Minibinder swaps against a Dyadobacter ester cyclase

The target was an ester cyclase from Dyadobacter, possibly a single domain of it.

Target sequence: MENLNQQCAVGFIEDIWNMGRFEKLSNYLHADFRDHSLPKFCQNRFGLILYLKAVKKELRHHTSIEELTCEGELVVIRFSLLSSRRDSQQDEKSVVRGYRYLRMRENKIIDHWEMIQSIKPCAPSDASLALAS

Starting binder: MSKKFKKILKEMAKQIQSLNFDDPEEFYQAKEHLKILYDMLKSFGGTGKALEIAEKLSNYLEYYNPGNKQEFEEALEELLEIFDEEDEQ

The two are predicted to dock like this:
Amino acid sequence: MENLNQQCAVGFIEDIWNMGRFEKLSNYLHADFRDHSLPKFCQNRFGLILYLKAVKKELRHHTSIEELTCEGELVVIRFSLLSSRRDSQQDEKSVVRGYRYLRMRENKIIDHWEMIQSIKPCAPSDASLALAS
Amino acid sequence: MSKKFKKILKEMAKQIQSLNFDDPEEFYQAKEHLKILYDMLKSFGGTGKALEIAEKLSNYLEYYNPGNKQEFEEALEELLEIFDEEDEQ
């Protein structure tokens, strides 16, 4: 149960958020899925797809899972999301850090909450200092 | 509530506690974080006492002014104590 829930949560981040493979959405989201971080009239699966398509139209982005905790029907992802605007001639990057809270049902995500902890401009050196050492 | 779940809620409450309500963006974040905390308590069978305090906190932020900040902070500390008590040993 928890192992399958963890696999589902990771797949959601990688296939949907990172890769935009929306044809796989039903592999990860329960039919009754609700994203509580979206406006009330568009919190279902369709609303999430519209949101992510709009995001990907404007931004290049990548989510890294920094920590994943699985407890019963709850999966908590501590994440960082690196993004830059597609229309910018300057490579200005931002890092969003926060948590995604996922309620699982039948090994699929039925509820999603996003808690943003910080949004900061990201100089390339901040993200790559460990790599440049 | 499990020990891990209470720890997660405790960290959410501490993040709310650290926000500067004079900053409009941080105030908005406090309202959103508290809504999430309440929704998660409700979804995962939080105790009635914790739910009552979380709802009280939501009401304080709904009608927030500097004059009620101390009441908000006291209620938030009470919520943190509940998470610690259920987490003992």

All structures and binding changes below were predicted by computation, not observed in experiments.

Round 1. The binder received p.Phe5Met in helix 1, where Phe5 lay against target Leu74, and p.Ser58Ile in helix 3, which had no steady target contact. The swaps were predicted to leave affinity about the same, so the starting design remained the current lead. Met5 still met Leu74, suggesting that either hydrophobic side chain could cover it.

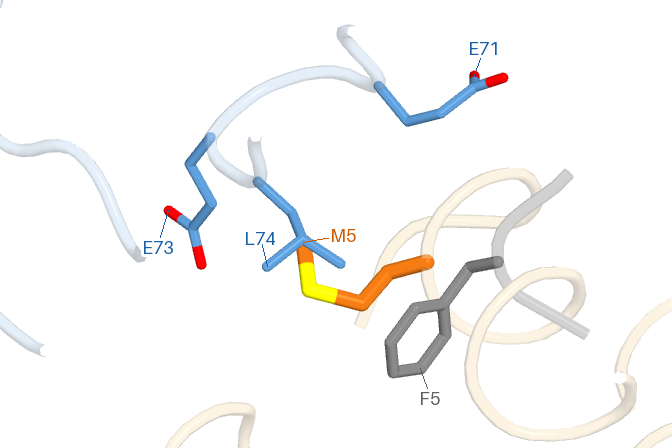
Binder p.Phe5Met near target Glu71, Glu73 and Leu74, with the old side chain gray, the new one orange and target residues blue. Here and below, any dashes link polar atoms that lie close in one sampled model; a bond that most other predictions lack is treated as absent in the text.

Round 2. The swap p.Ser43Ile replaced a helix 2 serine that only grazed target Arg103 and Trp113. Versus the current lead, the variant was the stronger predicted binder, and it took over. Ile43 packed against both residues, probably because its larger, nonpolar side chain could cover the indole ring and the arginine's hydrocarbon stem.

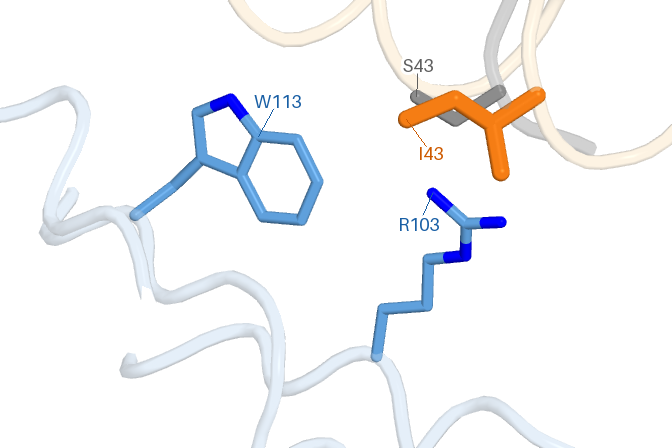
Binder p.Ser43Ile beside target Arg103 and Trp113.

Round 3. In helix 2, p.Asp39Ser replaced a hydrogen-bond partner of target Trp113, and p.Ile43Leu replaced the residue covering target Arg103 and Trp113. Predicted affinity fell steeply, and both were dropped. Ser39 lacked the hydrogen bond, Leu43 missed Arg103, and binder Met40 lost Trp113. Either swap could have loosened the fit around the tryptophan.

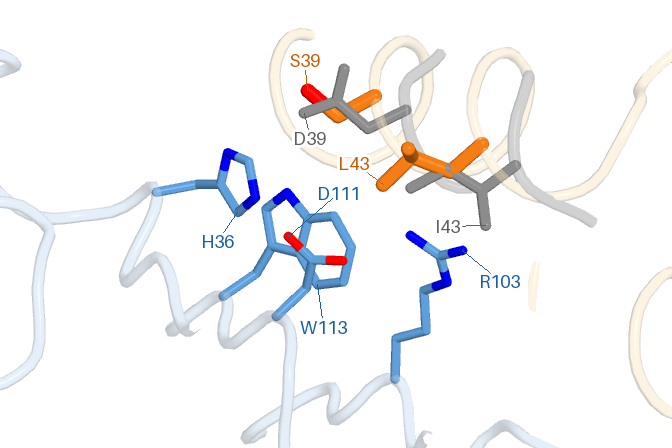
Binder p.Ile43Leu and p.Asp39Ser with target His36, Arg103, Asp111 and Trp113.

Round 4. Helix 1 received p.Met12Ala and p.Gln15Ile. Both old residues touched target Met115, and Met12 also reached target Tyr101. Modelled affinity improved, and both were kept. Ala12 retained only Met115, while Ile15 spanned target Tyr99, Met115 and Gln117. Shrinking one side chain may have let its newly hydrophobic neighbour settle onto these strands.

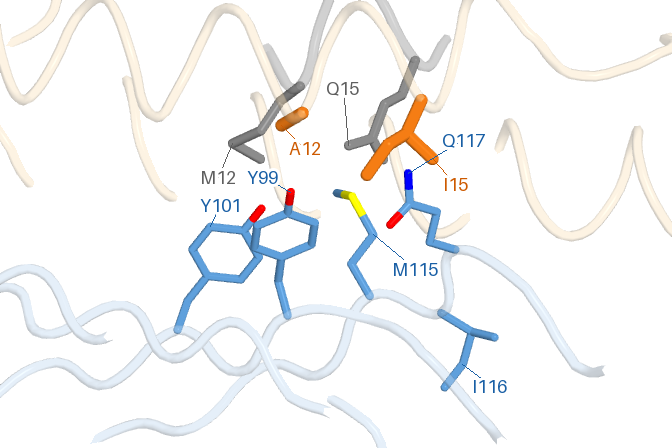
Binder p.Gln15Ile and p.Met12Ala with target Tyr99, Tyr101, Met115, Ile116 and Gln117.

Round 5. Here p.Phe5Met, at the contact with target Leu74, was paired with p.Ile36Thr in helix 2, where Ile36 touched target Tyr101, Trp113 and Met115. The pair boosted predicted affinity and was carried forward. Met5 added target Glu71, Thr36 gave up Tyr101, and binder His33 gained packing with target Ile116. The smaller threonine may have let the helix settle, though Met5 could also have contributed in this background.

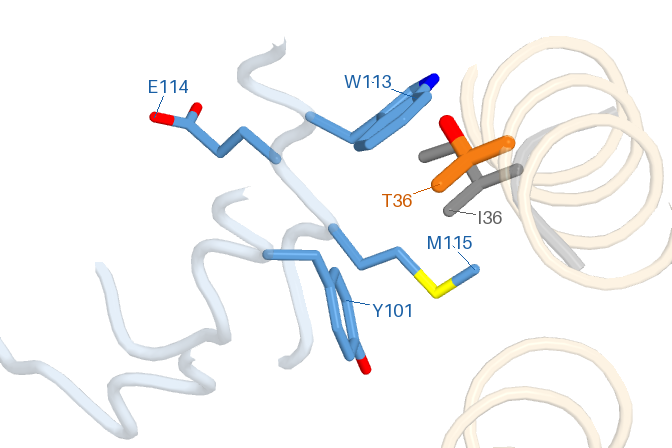
Binder p.Ile36Thr with target Tyr101, Trp113, Glu114 and Met115.

Round 6. The swaps were p.Lys4Asp and p.Ile8Thr in helix 1. Lys4 lay along target Glu71 and hydrogen-bonded to the target's Cys70 backbone, while Ile8 covered target Leu74 and Val76. Versus the current lead, the variant was predicted to bind far more weakly and was discarded. It had no reliable docked structure. An acid beside Glu71 and a smaller, more polar residue over the hydrophobic patch were both plausible causes.

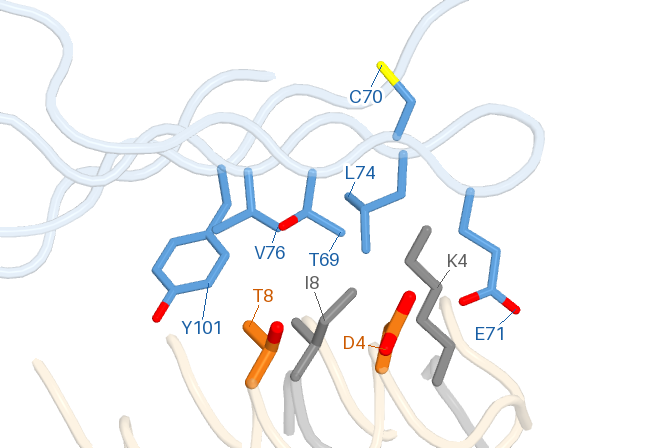
Binder p.Ile8Thr and p.Lys4Asp with target Thr69, Cys70, Glu71, Leu74, Val76 and Tyr101.

Round 7. Helix 2 received p.His33Tyr and p.Met40Leu. His33 touched target Met115 and Ile116, hydrogen-bonding to the latter's backbone, and Met40 touched target Tyr101. Computed affinity rose, making this the current lead. Tyr33 kept the hydrogen bond and Met115, while Leu40 met both Tyr101 and target Trp113. Leucine may have fitted better between those rings, although the swaps were not tested separately.

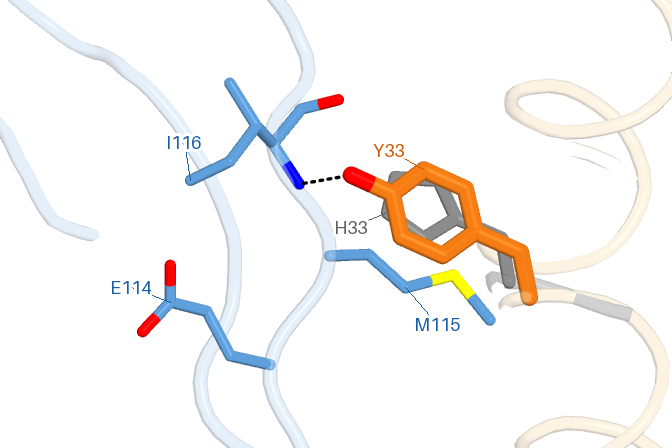
Binder p.His33Tyr beside target Glu114, Met115 and Ile116.

Round 8. Two isoleucines changed: p.Ile15Leu, facing target Tyr99 and Met115, and p.Ile43Val, facing target Arg103 and Trp113. Predicted affinity was reduced, and neither was kept. Leu15 traded Tyr99 for target Gln117, and the shorter Val43 no longer reached Trp113. Each lost an aromatic partner, suggesting that shape mattered as well as hydrophobicity.

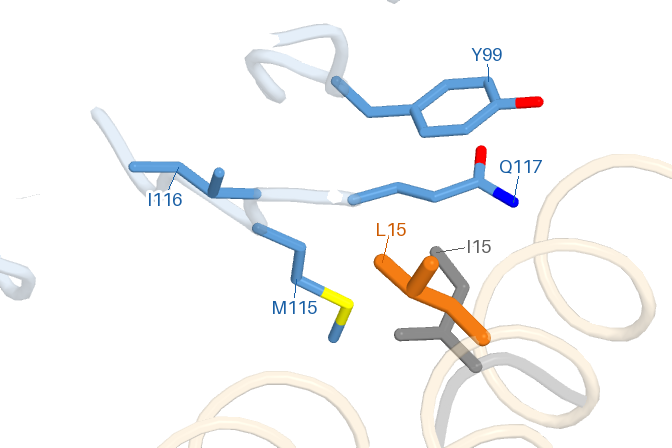
Binder p.Ile15Leu with target Tyr99, Met115, Ile116 and Gln117.

Round 9. The binder received p.Leu34Ala and p.Phe44Glu in helix 2 and p.Leu76Val in helix 4. Only Phe44 had steady contacts, with target Glu73, Leu74 and Arg103. The combination raised predicted affinity and was carried forward. Glu44 kept Leu74 but sat near the like-charged target Glu71. Elsewhere, binder Ser2 gained a backbone hydrogen bond to Glu71 and binder Met5 reached target Val76, while binder Lys4 and Ile8 lost contacts. These mixed shifts did not clearly explain the gain.

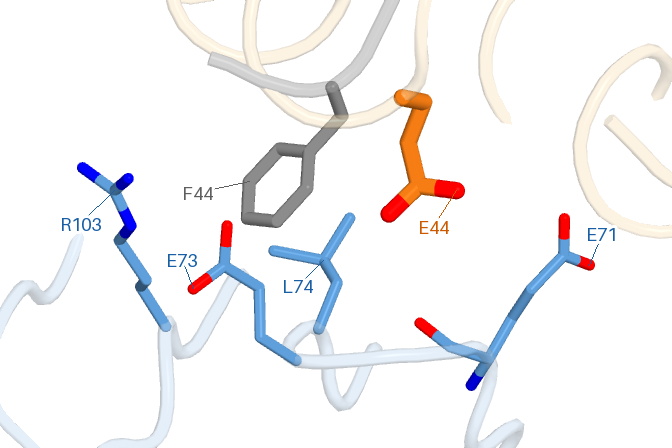
Binder p.Phe44Glu with target Glu71, Glu73, Leu74 and Arg103.

Round 10. The swap p.Glu11Leu, in helix 1 where Glu11 brushed target Tyr99 and Gln117, accompanied p.Glu44Tyr, beside target Glu71 and Leu74. Versus the current lead, this was a much weaker predicted binder and was set aside. Leu11 packed against Tyr99 and Tyr44 against Leu74, while binder Thr36 lost target Tyr101. The contacts hardly accounted for so large a drop.

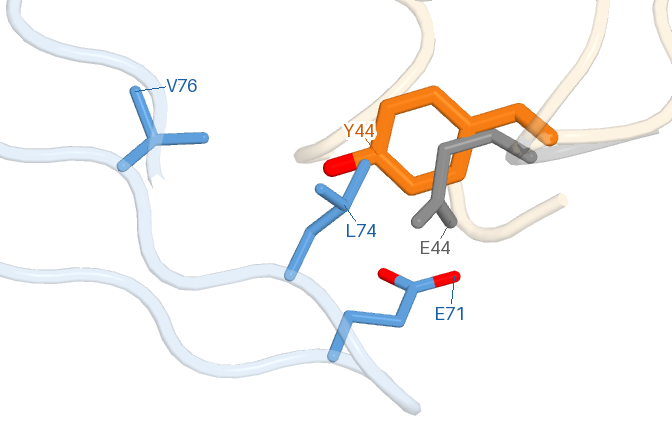
Binder p.Glu44Tyr with target Glu71, Leu74 and Val76.

Round 11. Next came p.Met5Leu, where Met5 spanned target Glu71, Leu74 and Val76, and p.Leu37Ala in helix 2, where Leu37 skimmed target Met115. Expected affinity fell sharply, and both were dropped. No dependable binding arrangement emerged. Leucine's branching may have fitted poorly at position 5, or trimming Leu37 may have weakened the binder's own core.

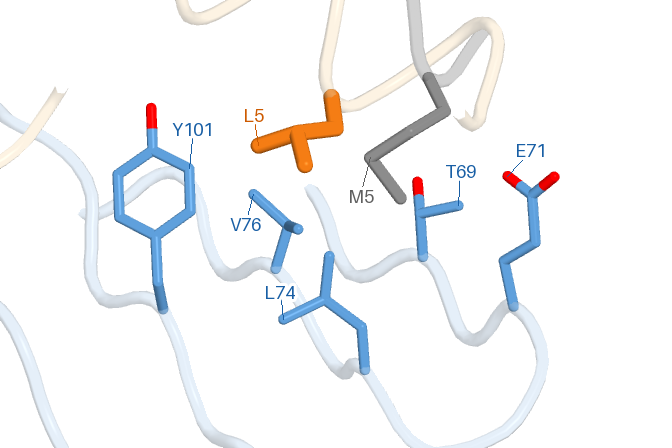
Binder p.Met5Leu with target Thr69, Glu71, Leu74, Val76 and Tyr101.

Round 12. The lone swap p.Leu40Lys changed the residue nestled among target Leu74, Tyr101 and Trp113. Predicted affinity was greatly reduced, and the current lead stood. The variant could not be placed confidently on the target, probably because burying a charge in this largely nonpolar patch was too costly.

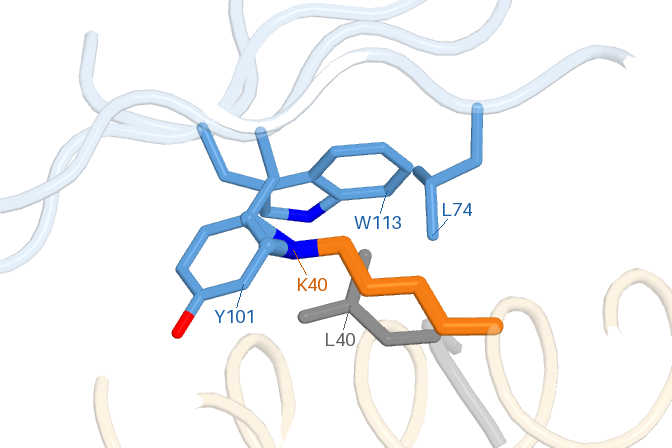
Binder p.Leu40Lys with target Leu74, Tyr101 and Trp113.

Round 13. The binder received p.Met1Pro at its N-terminus, which grazed target Glu71, plus p.Gly48Glu and p.Ala50Leu in helix 3, which made no steady target contact. Together they boosted modelled affinity and became the current lead. No contact was gained, and binder Thr36 lost target Tyr101, so the interface offered no explanation. Replacing a flexible glycine might have steadied the helix.

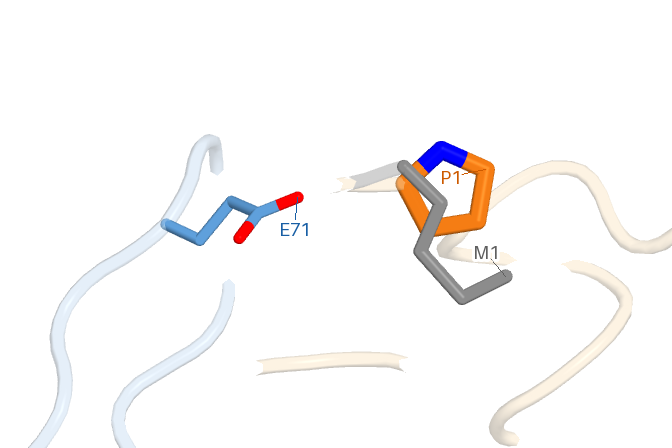
Binder p.Met1Pro near target Glu71.

Round 14. The swaps were p.Ser2Thr, in the loop hydrogen-bonded to target Glu71, and p.Leu40Phe, facing target Leu74, Tyr101 and Trp113. Versus the current lead, the variant was predicted to bind far less well and was discarded. Thr2 preserved the hydrogen bonding, whereas Phe40 traded Trp113 for target Val76. The bulky ring was the likelier cause, though it was not isolated.

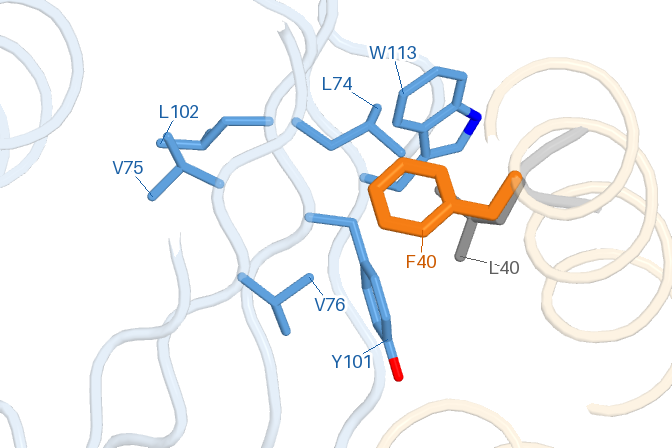
Binder p.Leu40Phe with target Leu74, Val75, Val76, Tyr101, Leu102 and Trp113.

Round 15. This variant combined p.Ile15Asn, p.Thr36Leu and p.Ile43Trp. Ile15 touched target Tyr99 and Gln117, Thr36 touched target Trp113 and Met115, and Ile43 touched target Glu73, Arg103 and Trp113. Computed affinity fell steeply, and none was kept. The complex could not be modelled with confidence. Lost hydrophobic packing at position 15 or crowding around Trp113 could have been responsible.

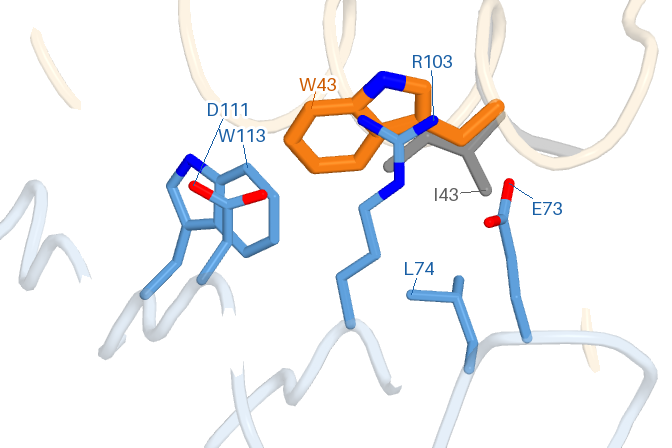
Binder p.Ile43Trp, overlaid on the earlier design's pose, with target Glu73, Leu74, Arg103, Asp111 and Trp113.

Round 16. The swap p.Ser2Asp altered the hydrogen-bond partner of target Glu71, and p.Ala12Leu enlarged the residue facing target Met115. Predicted affinity was much reduced, and both were dropped. Asp2 lost the hydrogen bonding and put a like charge beside Glu71. Leu12 still met Met115, but binder Asp39 and Ile43 lost target Trp113. Repulsion, extra bulk or both may have tilted the binder.

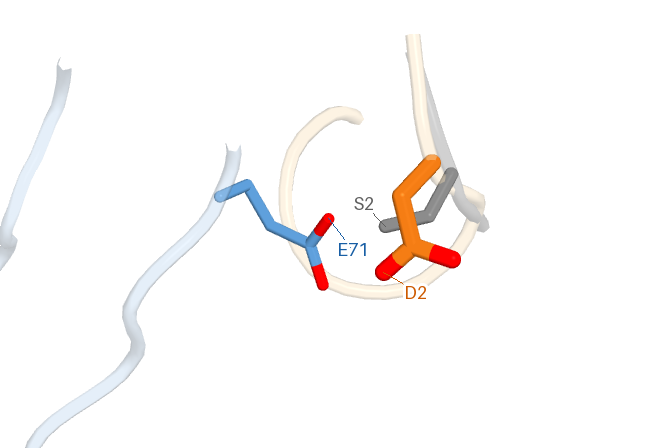
Binder p.Ser2Asp beside target Glu71.

Round 17. Helix 2 received p.Tyr33Met and p.Leu37Phe. Tyr33 rested on target Met115 and hydrogen-bonded to the target's Ile116 backbone, while Leu37 only brushed Met115. The pair severely compromised predicted affinity and was discarded. No trustworthy bound structure resulted. Methionine was poorly suited to the hydrogen bond that histidine and tyrosine had both made, and Phe37 may have added crowding.

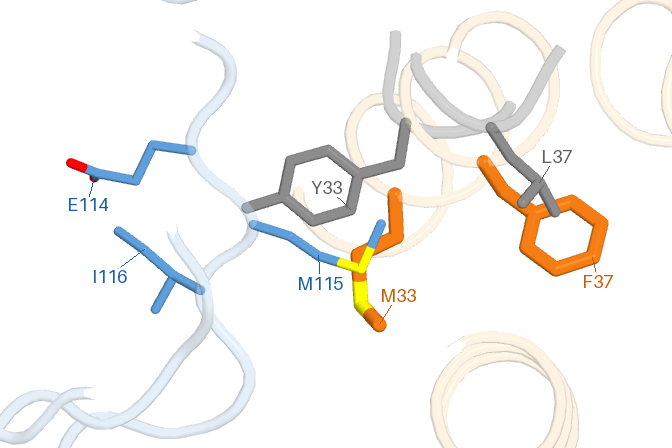
Binder p.Tyr33Met and p.Leu37Phe with target Glu114, Met115 and Ile116.

Round 18. The swaps p.Lys10Ala in helix 1 and p.Ile82Val in helix 4 changed residues without steady target contacts. Versus the current lead, the variant was the weaker predicted binder and was not kept. Neither new residue engaged the target, but binder Asp39 lost its hydrogen bond to target Trp113, hinting at an indirect effect.

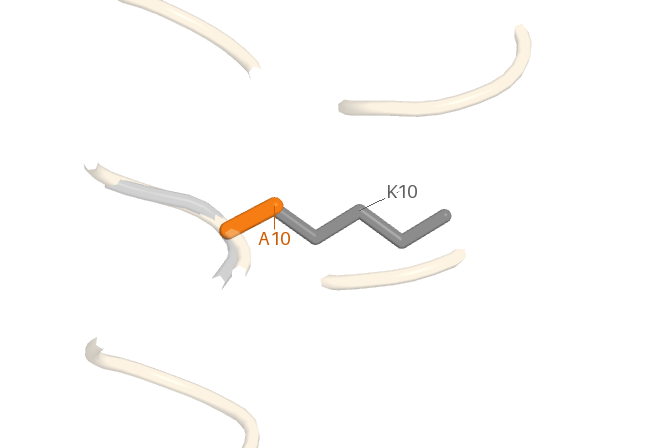
Binder p.Lys10Ala, with no target residue close enough to be drawn.

The best design came from round 13. It had a confidently modelled interface and was predicted to bind far better than the start.

Final binder: PSKKMKKILKEAAKIIQSLNFDDPEEFYQAKEYAKTLYDLLKIEGGTEKLLEIAEKLSNYLEYYNPGNKQEFEEAVEELLEIFDEEDEQ

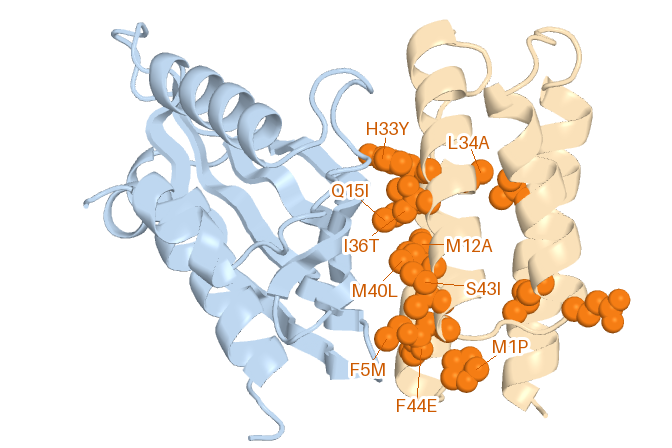
The final complex, with the target pale blue, the binder pale orange and side chains that differ from the start as orange spheres.

The predictions favored binder helices 1 and 2 lying across the target's strands with closely fitted hydrophobic side chains. The clearest evidence came from single swaps: Ile over Ser at binder position 43, against target Arg103 and Trp113, and Leu over Lys at 40, among target Leu74, Tyr101 and Trp113. Binder Met5 and Ile8 covered target Val76, binder Ile15 met target Tyr99 and Gln117, and small residues at 12 and 36 faced target Met115.

Polar contacts framed this patch. Binder Ser2 hydrogen-bonded to target Glu71, binder Tyr33 to the target's Ile116 backbone and binder Asp39 to target Trp113, while binder Lys4 formed a salt bridge with target Glu67.

The predictions disfavored a buried charge at binder position 40. Less certainly, since these swaps came in combinations, they disfavored acids at 2 and 4, polar residues at 8 and 15, extra bulk at 12, 36, 40 and 43, and loss of the hydrogen bonds at 33 and 39. Although binder Glu44 was tolerated near target Glu71, the hydrophobic centre appeared to demand precise shape, with even Leu or Val in place of Ile appearing only in weaker predicted binders.